Swaps in a nanobody against an EspG family protein

The target is an ESAT-6 protein secretion system EspG family protein from Pseudonocardiaceae.

Target sequence: MLEHQEILRTRTLVRLLQRTGTEPHATLEKGATWYSREALQQIDAEIHAELARVGLANENGVHPDLLATVEAIGHPELEFYGWISGLHDGAPVDLSVLAGSGRGEAFTLVNNEAAGVVVLASVPARELVDAFLLQLPQQSPANAHALSVPKAKVEGRKGESLSEDSLMRSEVPDAAQRELNEFKRIMGLERTGGGQLYVAARNRSGQRQRAEKPITYLDTAEGRWLVEETPGTGEPMLAAAPATPELLRSRLREAQRTLAD

Starting nanobody, numbered sequentially rather than by an antibody scheme: EVQLVESGGGLVQPGGSLRLSCAASGFLSALYLVIGWVRRAPGKGEELVAYIDLVDGDTWYADSVKGRFTISADISKNTAYLQMNSLRVEDTAVYYCARGRYASTDVDDFQDWGQGTLVTVSS

Here is the predicted structure of the unmutated complex.
């Protein structure tokens, strides 16, 4: 278990994972890069020097707490992860986040691919979902009521004809039309950020299972929105709701429960 | 959310020393990998004094302070420091801690700023 958060080059973490015989998680740099023996010796020397500067290596090798965390990153039993993009404090955001647990370790990992660095920290396993949500840019939830509208009414093309469009407009109640108009207005807001969040876990046979649908949030000048498709009475519905930390946690926990064996 | 809080300013005589601290609330962001110090002297614009790159520890200093000031960071305490030695009257300014996404000598590339701490150097 790491004493505090660490900043490492992404290459350093990927190389440590390669030494354990595992492929990097999708949130890390992908692709097999072949290196000569001489290139690997140089890379390993540079990694050792980097780790030694921060107290994570010495003449006896890499620190055991880092190795334990690397093992958990390579073989997570539970994962919350996603990709975060948009604007934050006037600067572009393009980060990937992984919060995972396994083999008695739990961690958060934020990868800035453009900068070639990761921020890595150990966390209490029972706090894993909250530690994951803390990695999202800070944003107040939208100050509004949740909305739910038929998917077909938002997309408009399915089942419409030119001759039928004017006749069917009178059948939508005023309250339903106002809710539909408000949903469309929200979907048209300029994005200041957003993300798609996933949950994965290993079943009893050790196979990784991912929840089929991501949890999607949007950041706007009006605040953070959770957007999802939900079953309706007889038809699919699209929902937009203020994305409080409690709501996001609930959706991630629900997705996790679908993976329990 | 308050991200950066400076401390350590005060009144000191010429030739004296001060150590400024910048406490980062929460923890380091993968977005902001550079910490710097900017000063604003009375009636003057902003001057980038020093920065440190948190990934490799590389530092930069303005010519006006080189050899007298030292920037450092302690990730375990979420804190950056500016050690100011051999202080001069012209070092009198409000000192701001600031974060940037990449190493730059342009003050405008530092996006996230603290509230500032006053340093006064006088007899």
């Amino acid at each position: 278990m790491l004493e505090h958060q660490e900043i490492l080059r992404t290459r350093t973490l990927v190389r440590l994972l390669q030494r354990t015989g595992t492929e990097p998680h999708a949130t890390l740099e992908k692709g097999a890069t072949w290196y000569s023996r001489e290139a690997l010796q140089q890379i390993d020397a540079e990694i050792h020097a980097e780790l030694a500067r921060v107290g994570l290596a010495n003449e006896n090798g890499v620190h055991p707490d880092l190795l334990a965390t690397v093992e958990a990153i390579g073989h997570p039993e539970l994962e919350f992860y996603g990709w975060i993009s948009g604007l934050h404090d006037g600067a572009p955001v393009d980060l990937s986040v992984l919060a995972g647990s396994g083999r008695g370790e739990a961690f958060t990992l934020v990868n800035n691919e453009a900068a070639g660095v990761v921020v890595l920290a150990s966390v209490p396993a029972r706090e894993l979902v909250d530690a994951f949500l803390l990695q999202l840019p800070q944003q107040s939830p939208a100050n509004a009521h949740a909305l739910s509208v038929p998917k077909a009414k938002v997309e408009g093309r399915k089942g419409e004809s030119l001759s039928e469009d004017s006749l069917m407009r009178s059948e939508v109640p005023d309250a339903a039309q106002r809710e539909l108009n408000e949903f469309k207005r929200i979907m048209g807001l300029e994005r200041t950020g957003g993300g798609q969040l996933y949950v994965a876990a290993r079943n009893r046979s050790g196979q990784r299972q991912r929840a089929e649908k991501p949890i999607t949030y949007l950041d706007t000048a009006e605040g953070r929105w959770l957007v999802e498709e939900t079953p309706g009475t007889g038809e699919p519905m699209l929902a937009a709701a203020p994305a409080t930390p409690e709501l996001l946690r609930s959706r991630l926990r629900e997705a996790q429960r679908t993976l329990a064996d | 959310e308050v991200q950066l809080v400076e401390s350590g300013g005060g009144l000191v005589q010429p030739g004296g020393s001060l150590r400024l601290s910048c406490a980062a609330s929460g923890f380091l962001s993968a977005l902001y990998l550079v910490i710097g110090w900017v000063r604003r002297a009375p009636g003057k614009g902003e001057e980038l004094v020093a920065y440190i790159d948190l990934v490799d520890g590389d530092t930069w200093y303005a010519d006006s302070v080189k050899g007298r000031f030292t920037i450092s960071a302690d990730i375990s305490k979420n804190t950056a420091y500016l050690q100011m030695n051999s202080l001069r009257v012209e070092d009198t300014a409000v000192y701001y801690c600031a974060r940037g996404r990449y190493a730059s000598t342009d003050v405008d590339d530092f996006q996230d700023w603290g509230q500032g701490t006053l340093v006064t150097v006088s007899s």

Every structure and every effect on binding described here is computed, not measured.

1. In the nanobody's CDR1, Leu31 rests against target Val93. Does Leu31Phe make this a better binder? Result: No, it is predicted to make a worse one. The ring reaches target His88 and Ala91 as well as Val93, but binder Arg101 loses its hydrogen bond to the backbone of target Pro92. The added bulk may disturb that neighboring interaction.

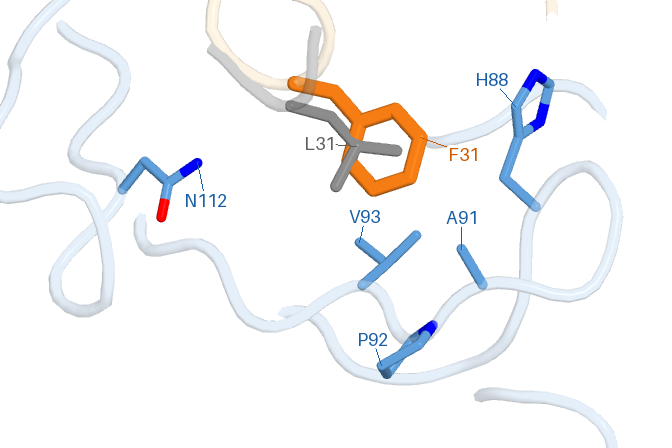
Leu31Phe, with the old side chain in gray, the new one in orange, and target His88, Ala91, Pro92, Val93 and Asn112 in blue. Dashes in these pictures mark polar contacts in a single prediction; a bond that most other predictions lack is treated as absent in the text.

2. Arg101 in CDR3 lies against target Ala91 and hydrogen-bonds to the backbone of Pro92. Is the Arg101Met variant a stronger binder than the incumbent, still the starting design? Result: No, it is predicted to be far weaker. No reliable placement on the target emerges, plausibly because methionine's side chain cannot donate a hydrogen bond.

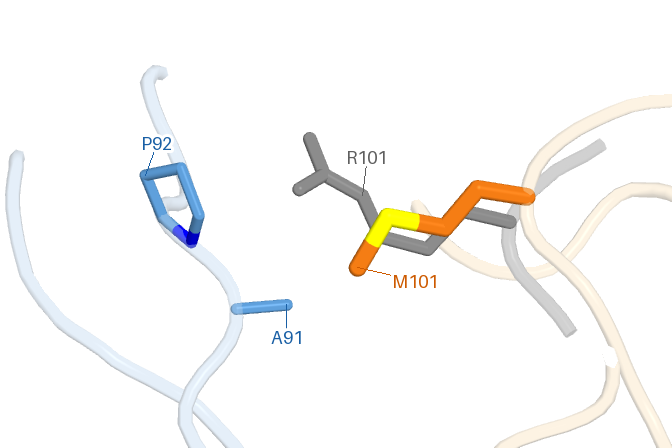
Arg101Met, shown with target Ala91 and Pro92.

3. Return to binder Leu31 and its contact with target Val93. Relative to the incumbent, is the Leu31Ile variant tighter or looser? Result: Neither; predicted affinity is about the same, and the swap is not kept. Isoleucine touches target Leu95 as well as Val93, so an added contact need not bring a gain.

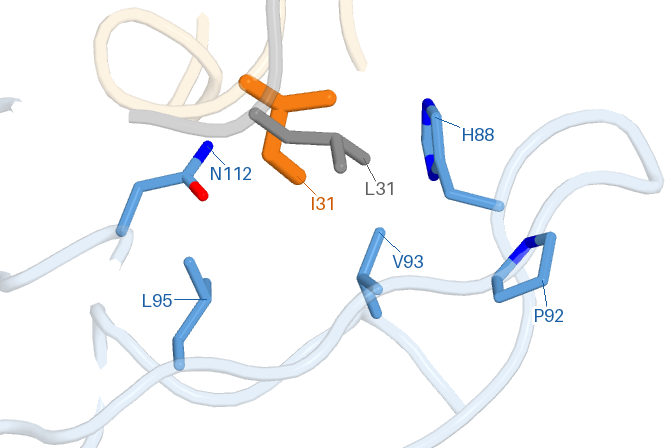
Leu31Ile, shown with target His88, Pro92, Val93, Leu95 and Asn112.

4. Tyr32 in CDR1 only grazes target His88 and Asp89. Does Tyr32Trp leave binding better or worse? Result: Far worse, by prediction. The variant has no convincing bound arrangement. The larger ring may not fit, though tyrosine's faint contacts do not explain so large a loss.

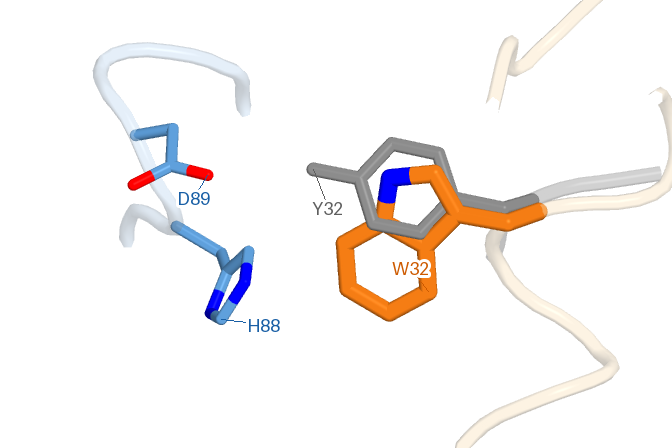
Tyr32Trp, shown with target His88 and Asp89.

5. Gly57 in CDR2 makes no lasting contact with the target. Where does the Gly57Trp variant land relative to the incumbent? Result: Above it in predicted binding, and it becomes the incumbent. Tryptophan settles against Arg53 and Val54 on a target helix, probably burying surface that glycine cannot reach.

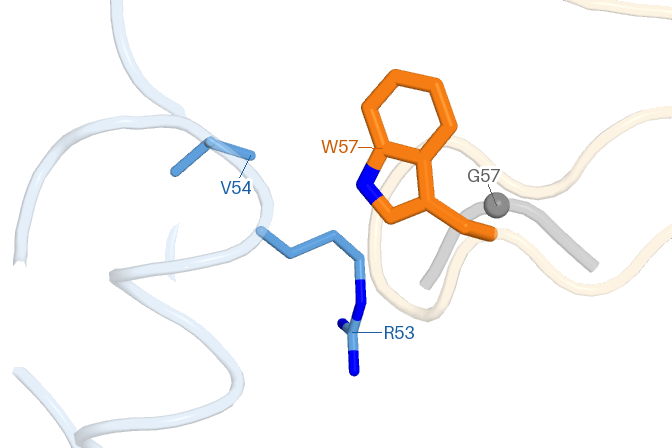
Gly57Trp, shown with target Arg53 and Val54.

6. Binder Arg101 now hydrogen-bonds to the backbone of target His88, Ala91 and Pro92, and still leans on Ala91. Does Arg101Ser improve the binder? Result: No, predicted binding is far worse. As with methionine, the complex has no dependable pose. A long nonpolar side chain and a short polar one both fall short, suggesting that reach and hydrogen bonding are needed together.

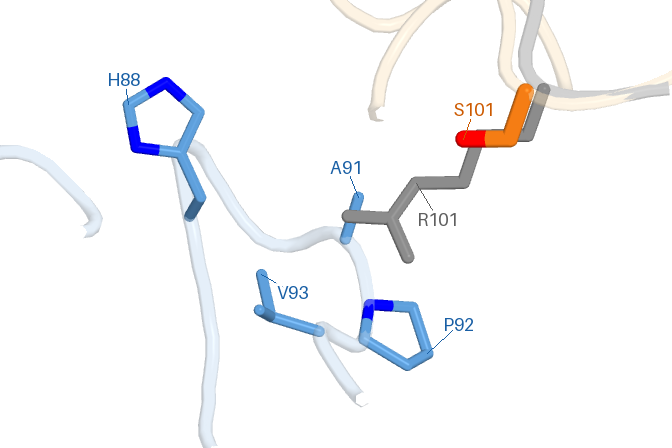
Arg101Ser, shown with target His88, Ala91, Pro92 and Val93.

7. Leu28 in CDR1 lies along target Gln5, Glu6 and Ile7. Is the Leu28Asp variant stronger than the incumbent? Result: No, it is modelled as weaker. The nanobody sits differently, with its Asp28 just brushing target Ser85 and Asp94. A carboxylate probably suits neither the target's nonpolar Ile7 nor its acidic Glu6.

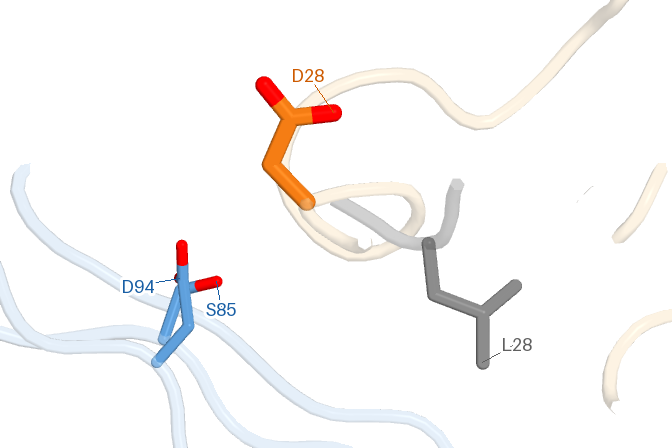
Leu28Asp, with the old binder laid onto the new pose and target Ser85 and Asp94 drawn.

8. Asp56 in CDR2 has only glancing contact with target Arg9 and Arg53. Does the Asp56Thr variant bind more tightly or more loosely than the incumbent? Result: Far more loosely, in the prediction. Its position on the target becomes uncertain. Aspartate's negative charge may complement those arginines even without close packing.

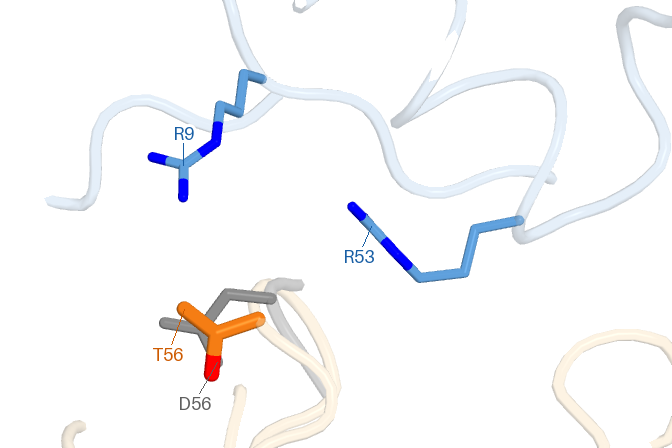
Asp56Thr, shown with target Arg9 and Arg53.

9. Asp112 in CDR3 sits near another negative charge, target Asp89. Does Asp112Thr leave binding better or worse? Result: Neither; computed binding is about equal, and the incumbent stays. Threonine skims target Asp89, and binder Asp56 gains a salt bridge to target Arg9. Both changes look helpful, so the contacts do not explain the tie.

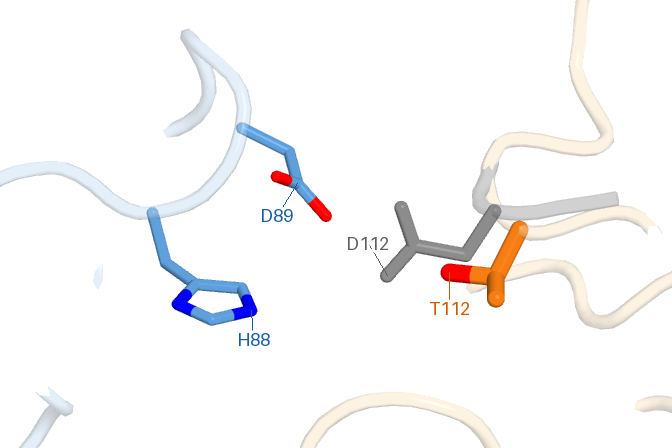
Asp112Thr, shown with target His88 and Asp89.

10. Ala30 in CDR1 nestles against target Val110, and its backbone hydrogen-bonds to target Asn112. Where does Ala30Gln land against the incumbent? Result: Far below it in predicted binding. Glutamine keeps those contacts and binder Asp56 forms a salt bridge with target Arg9, but binder Arg101 loses its packing on target Ala91 and its bond to the Pro92 backbone. A longer side chain here may shift how the loops sit.

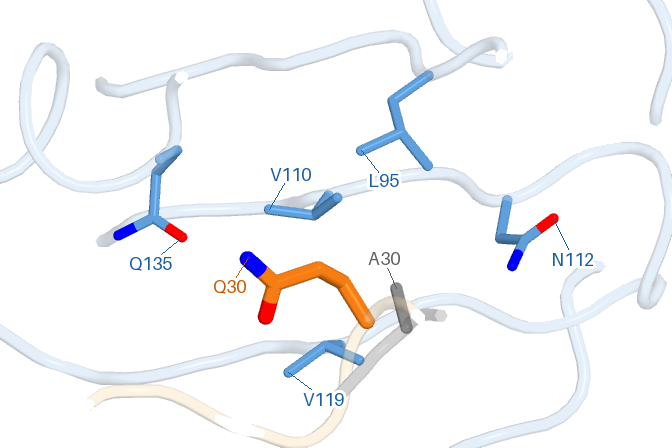
Ala30Gln, shown with target Leu95, Val110, Asn112, Val119 and Gln135.

11. In the incumbent, Leu31 contacts target His88 and Val93. Does Leu31Ile make this version a better binder? Result: Yes, it is predicted to, and the swap is carried forward. Isoleucine keeps those contacts and adds target Leu95, while binder Gln111 comes against target Asp89. Its branching may suit the nonpolar strand surface. The same swap is neutral before binder Trp57 is present, so its benefit appears to depend on context.

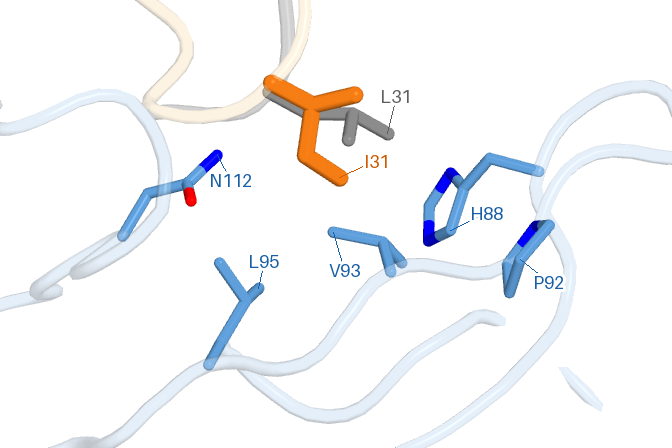
Leu31Ile, shown with target His88, Pro92, Val93, Leu95 and Asn112.

12. Binder Leu28 covers target Gln5, Glu6 and Ile7, with a backbone hydrogen bond to Gln5. Is the Leu28Phe variant stronger than the incumbent? Result: No, it is expected to be weaker. The hydrogen bond survives, but the packing does not. Binder Ala30 and Leu54 gain contact with target Val119 and Ile7 respectively, while binder Val55 leaves target Ile7 and binder Gln111 leaves target Asp89. Shape seems to matter here as well as hydrophobicity.

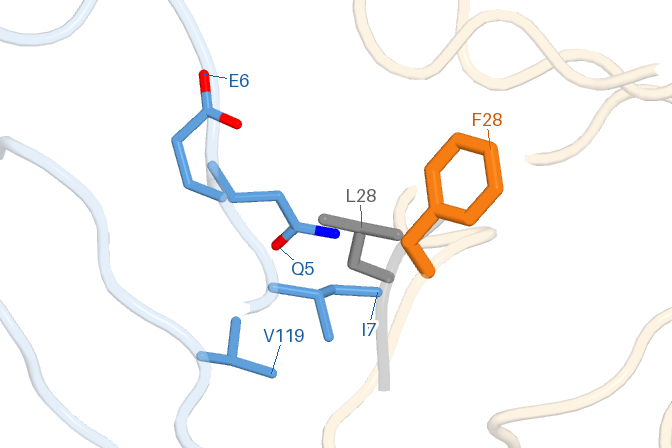
Leu28Phe, shown with target Gln5, Glu6, Ile7 and Val119.

13. Val55 in CDR2 fits against target Ile7, Arg9 and Val117. Relative to the incumbent, is the Val55Trp variant tighter or looser? Result: It is predicted to be much looser. The nanobody docks differently, with the tryptophan on target Thr216, Val227, Glu228 and Leu238. The original site probably has no room for so large a ring.

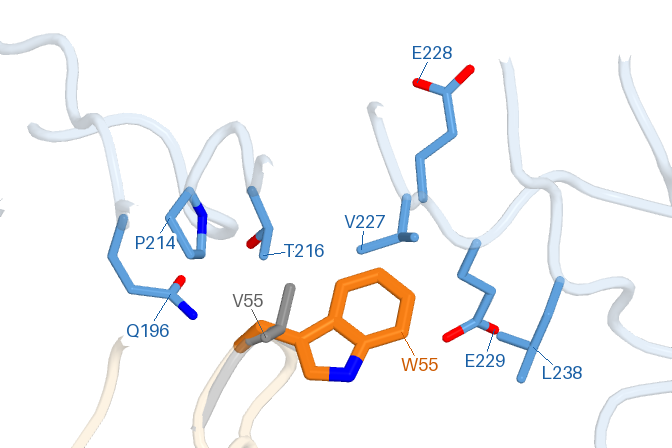
Val55Trp, with the old binder laid onto the new pose and target residues including Thr216, Val227, Glu228 and Leu238 drawn.

14. Gln111 in CDR3 rests on target Asp89. Does Gln111Ser leave binding better or worse? Result: Better, by prediction, and this variant becomes the incumbent. Serine hydrogen-bonds to target Asp89, binder Tyr32 settles against the same residue, and the backbone of binder Glu1 hydrogen-bonds to target Gln138. Binder Arg101 gives up its bonds to the backbone of target His88 and Ala91. A hydroxyl well placed for the carboxylate may help outweigh that loss.

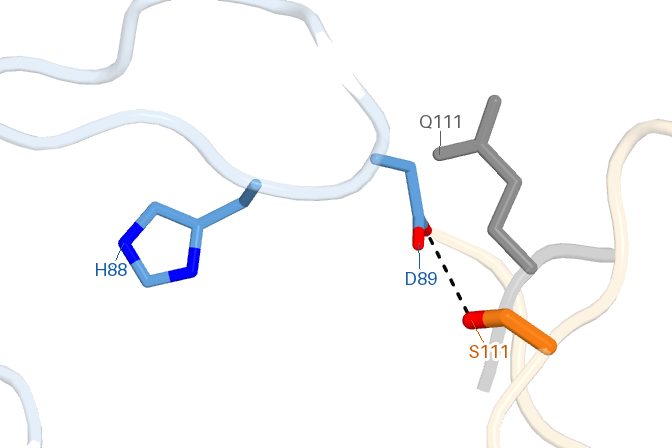
Gln111Ser, shown with target His88 and Asp89.

15. Binder Ile31 sits against target His88, Val93 and Leu95. Where does the Ile31Gln variant land relative to the incumbent? Result: Far below it in computed binding. Glutamine keeps target Val93 and Leu95 but loses His88. Binder Tyr32 trades its packing on target Asp89 for packing and a hydrogen bond with His88, and binder Glu1 loses its bond to target Gln138. Burying a polar amide against nonpolar side chains is probably costly.

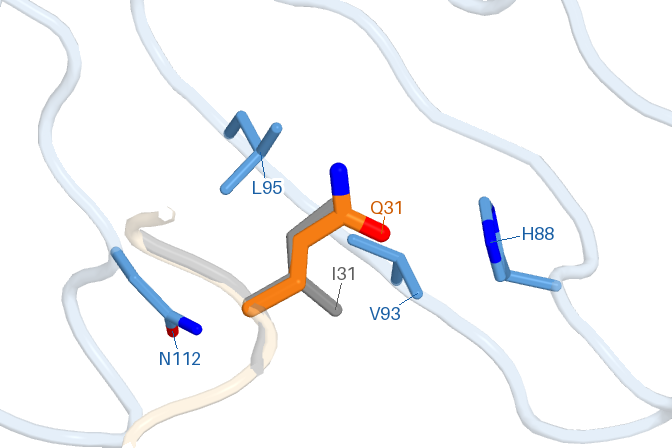
Ile31Gln, shown with target His88, Val93, Leu95 and Asn112.

The best variant in the series is Gly57Trp + Leu31Ile + Gln111Ser. It is predicted to bind far better than the start, and its interface is modelled with confidence.

Final sequence: EVQLVESGGGLVQPGGSLRLSCAASGFLSAIYLVIGWVRRAPGKGEELVAYIDLVDWDTWYADSVKGRFTISADISKNTAYLQMNSLRVEDTAVYYCARGRYASTDVDDFSDWGQGTLVTVSS

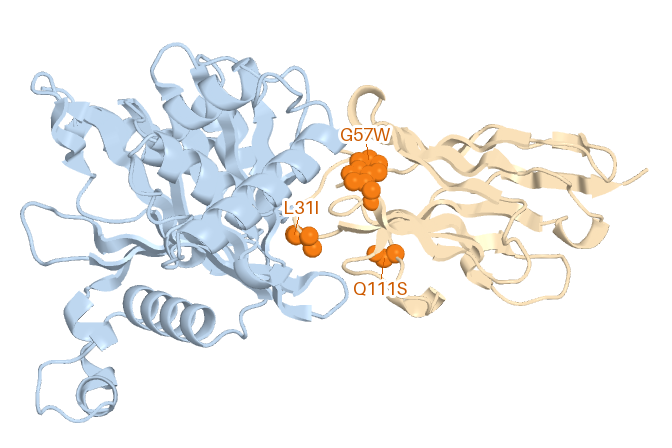
The whole final complex, with the target in pale blue, the binder in pale orange, and the side chains from Gly57Trp + Leu31Ile + Gln111Ser as orange spheres.

What, then, does this target want from a binder? Along its strands, the predictions favor nonpolar side chains of modest size: binder Leu28 on target Gln5 through Ile7, binder Ala30 on target Val110, binder Ile31 on target Val93 and Leu95, and binder Val55 on target Ile7, Arg9 and Val117. They favor a large aromatic at binder position 57, against target Arg53 and Val54, and a small hydrogen-bond donor at binder position 111, facing target Asp89.

They also favor keeping the binder's Tyr32, acidic Asp56 and long, basic Arg101. The latter two make no steady contact in the final model, yet replacing them in earlier variants sharply lowers predicted binding. The swaps to avoid in the binder, on these predictions, are larger rings at 28, 31, 32 and 55, a negative charge at 28, and glutamine at 30 or 31.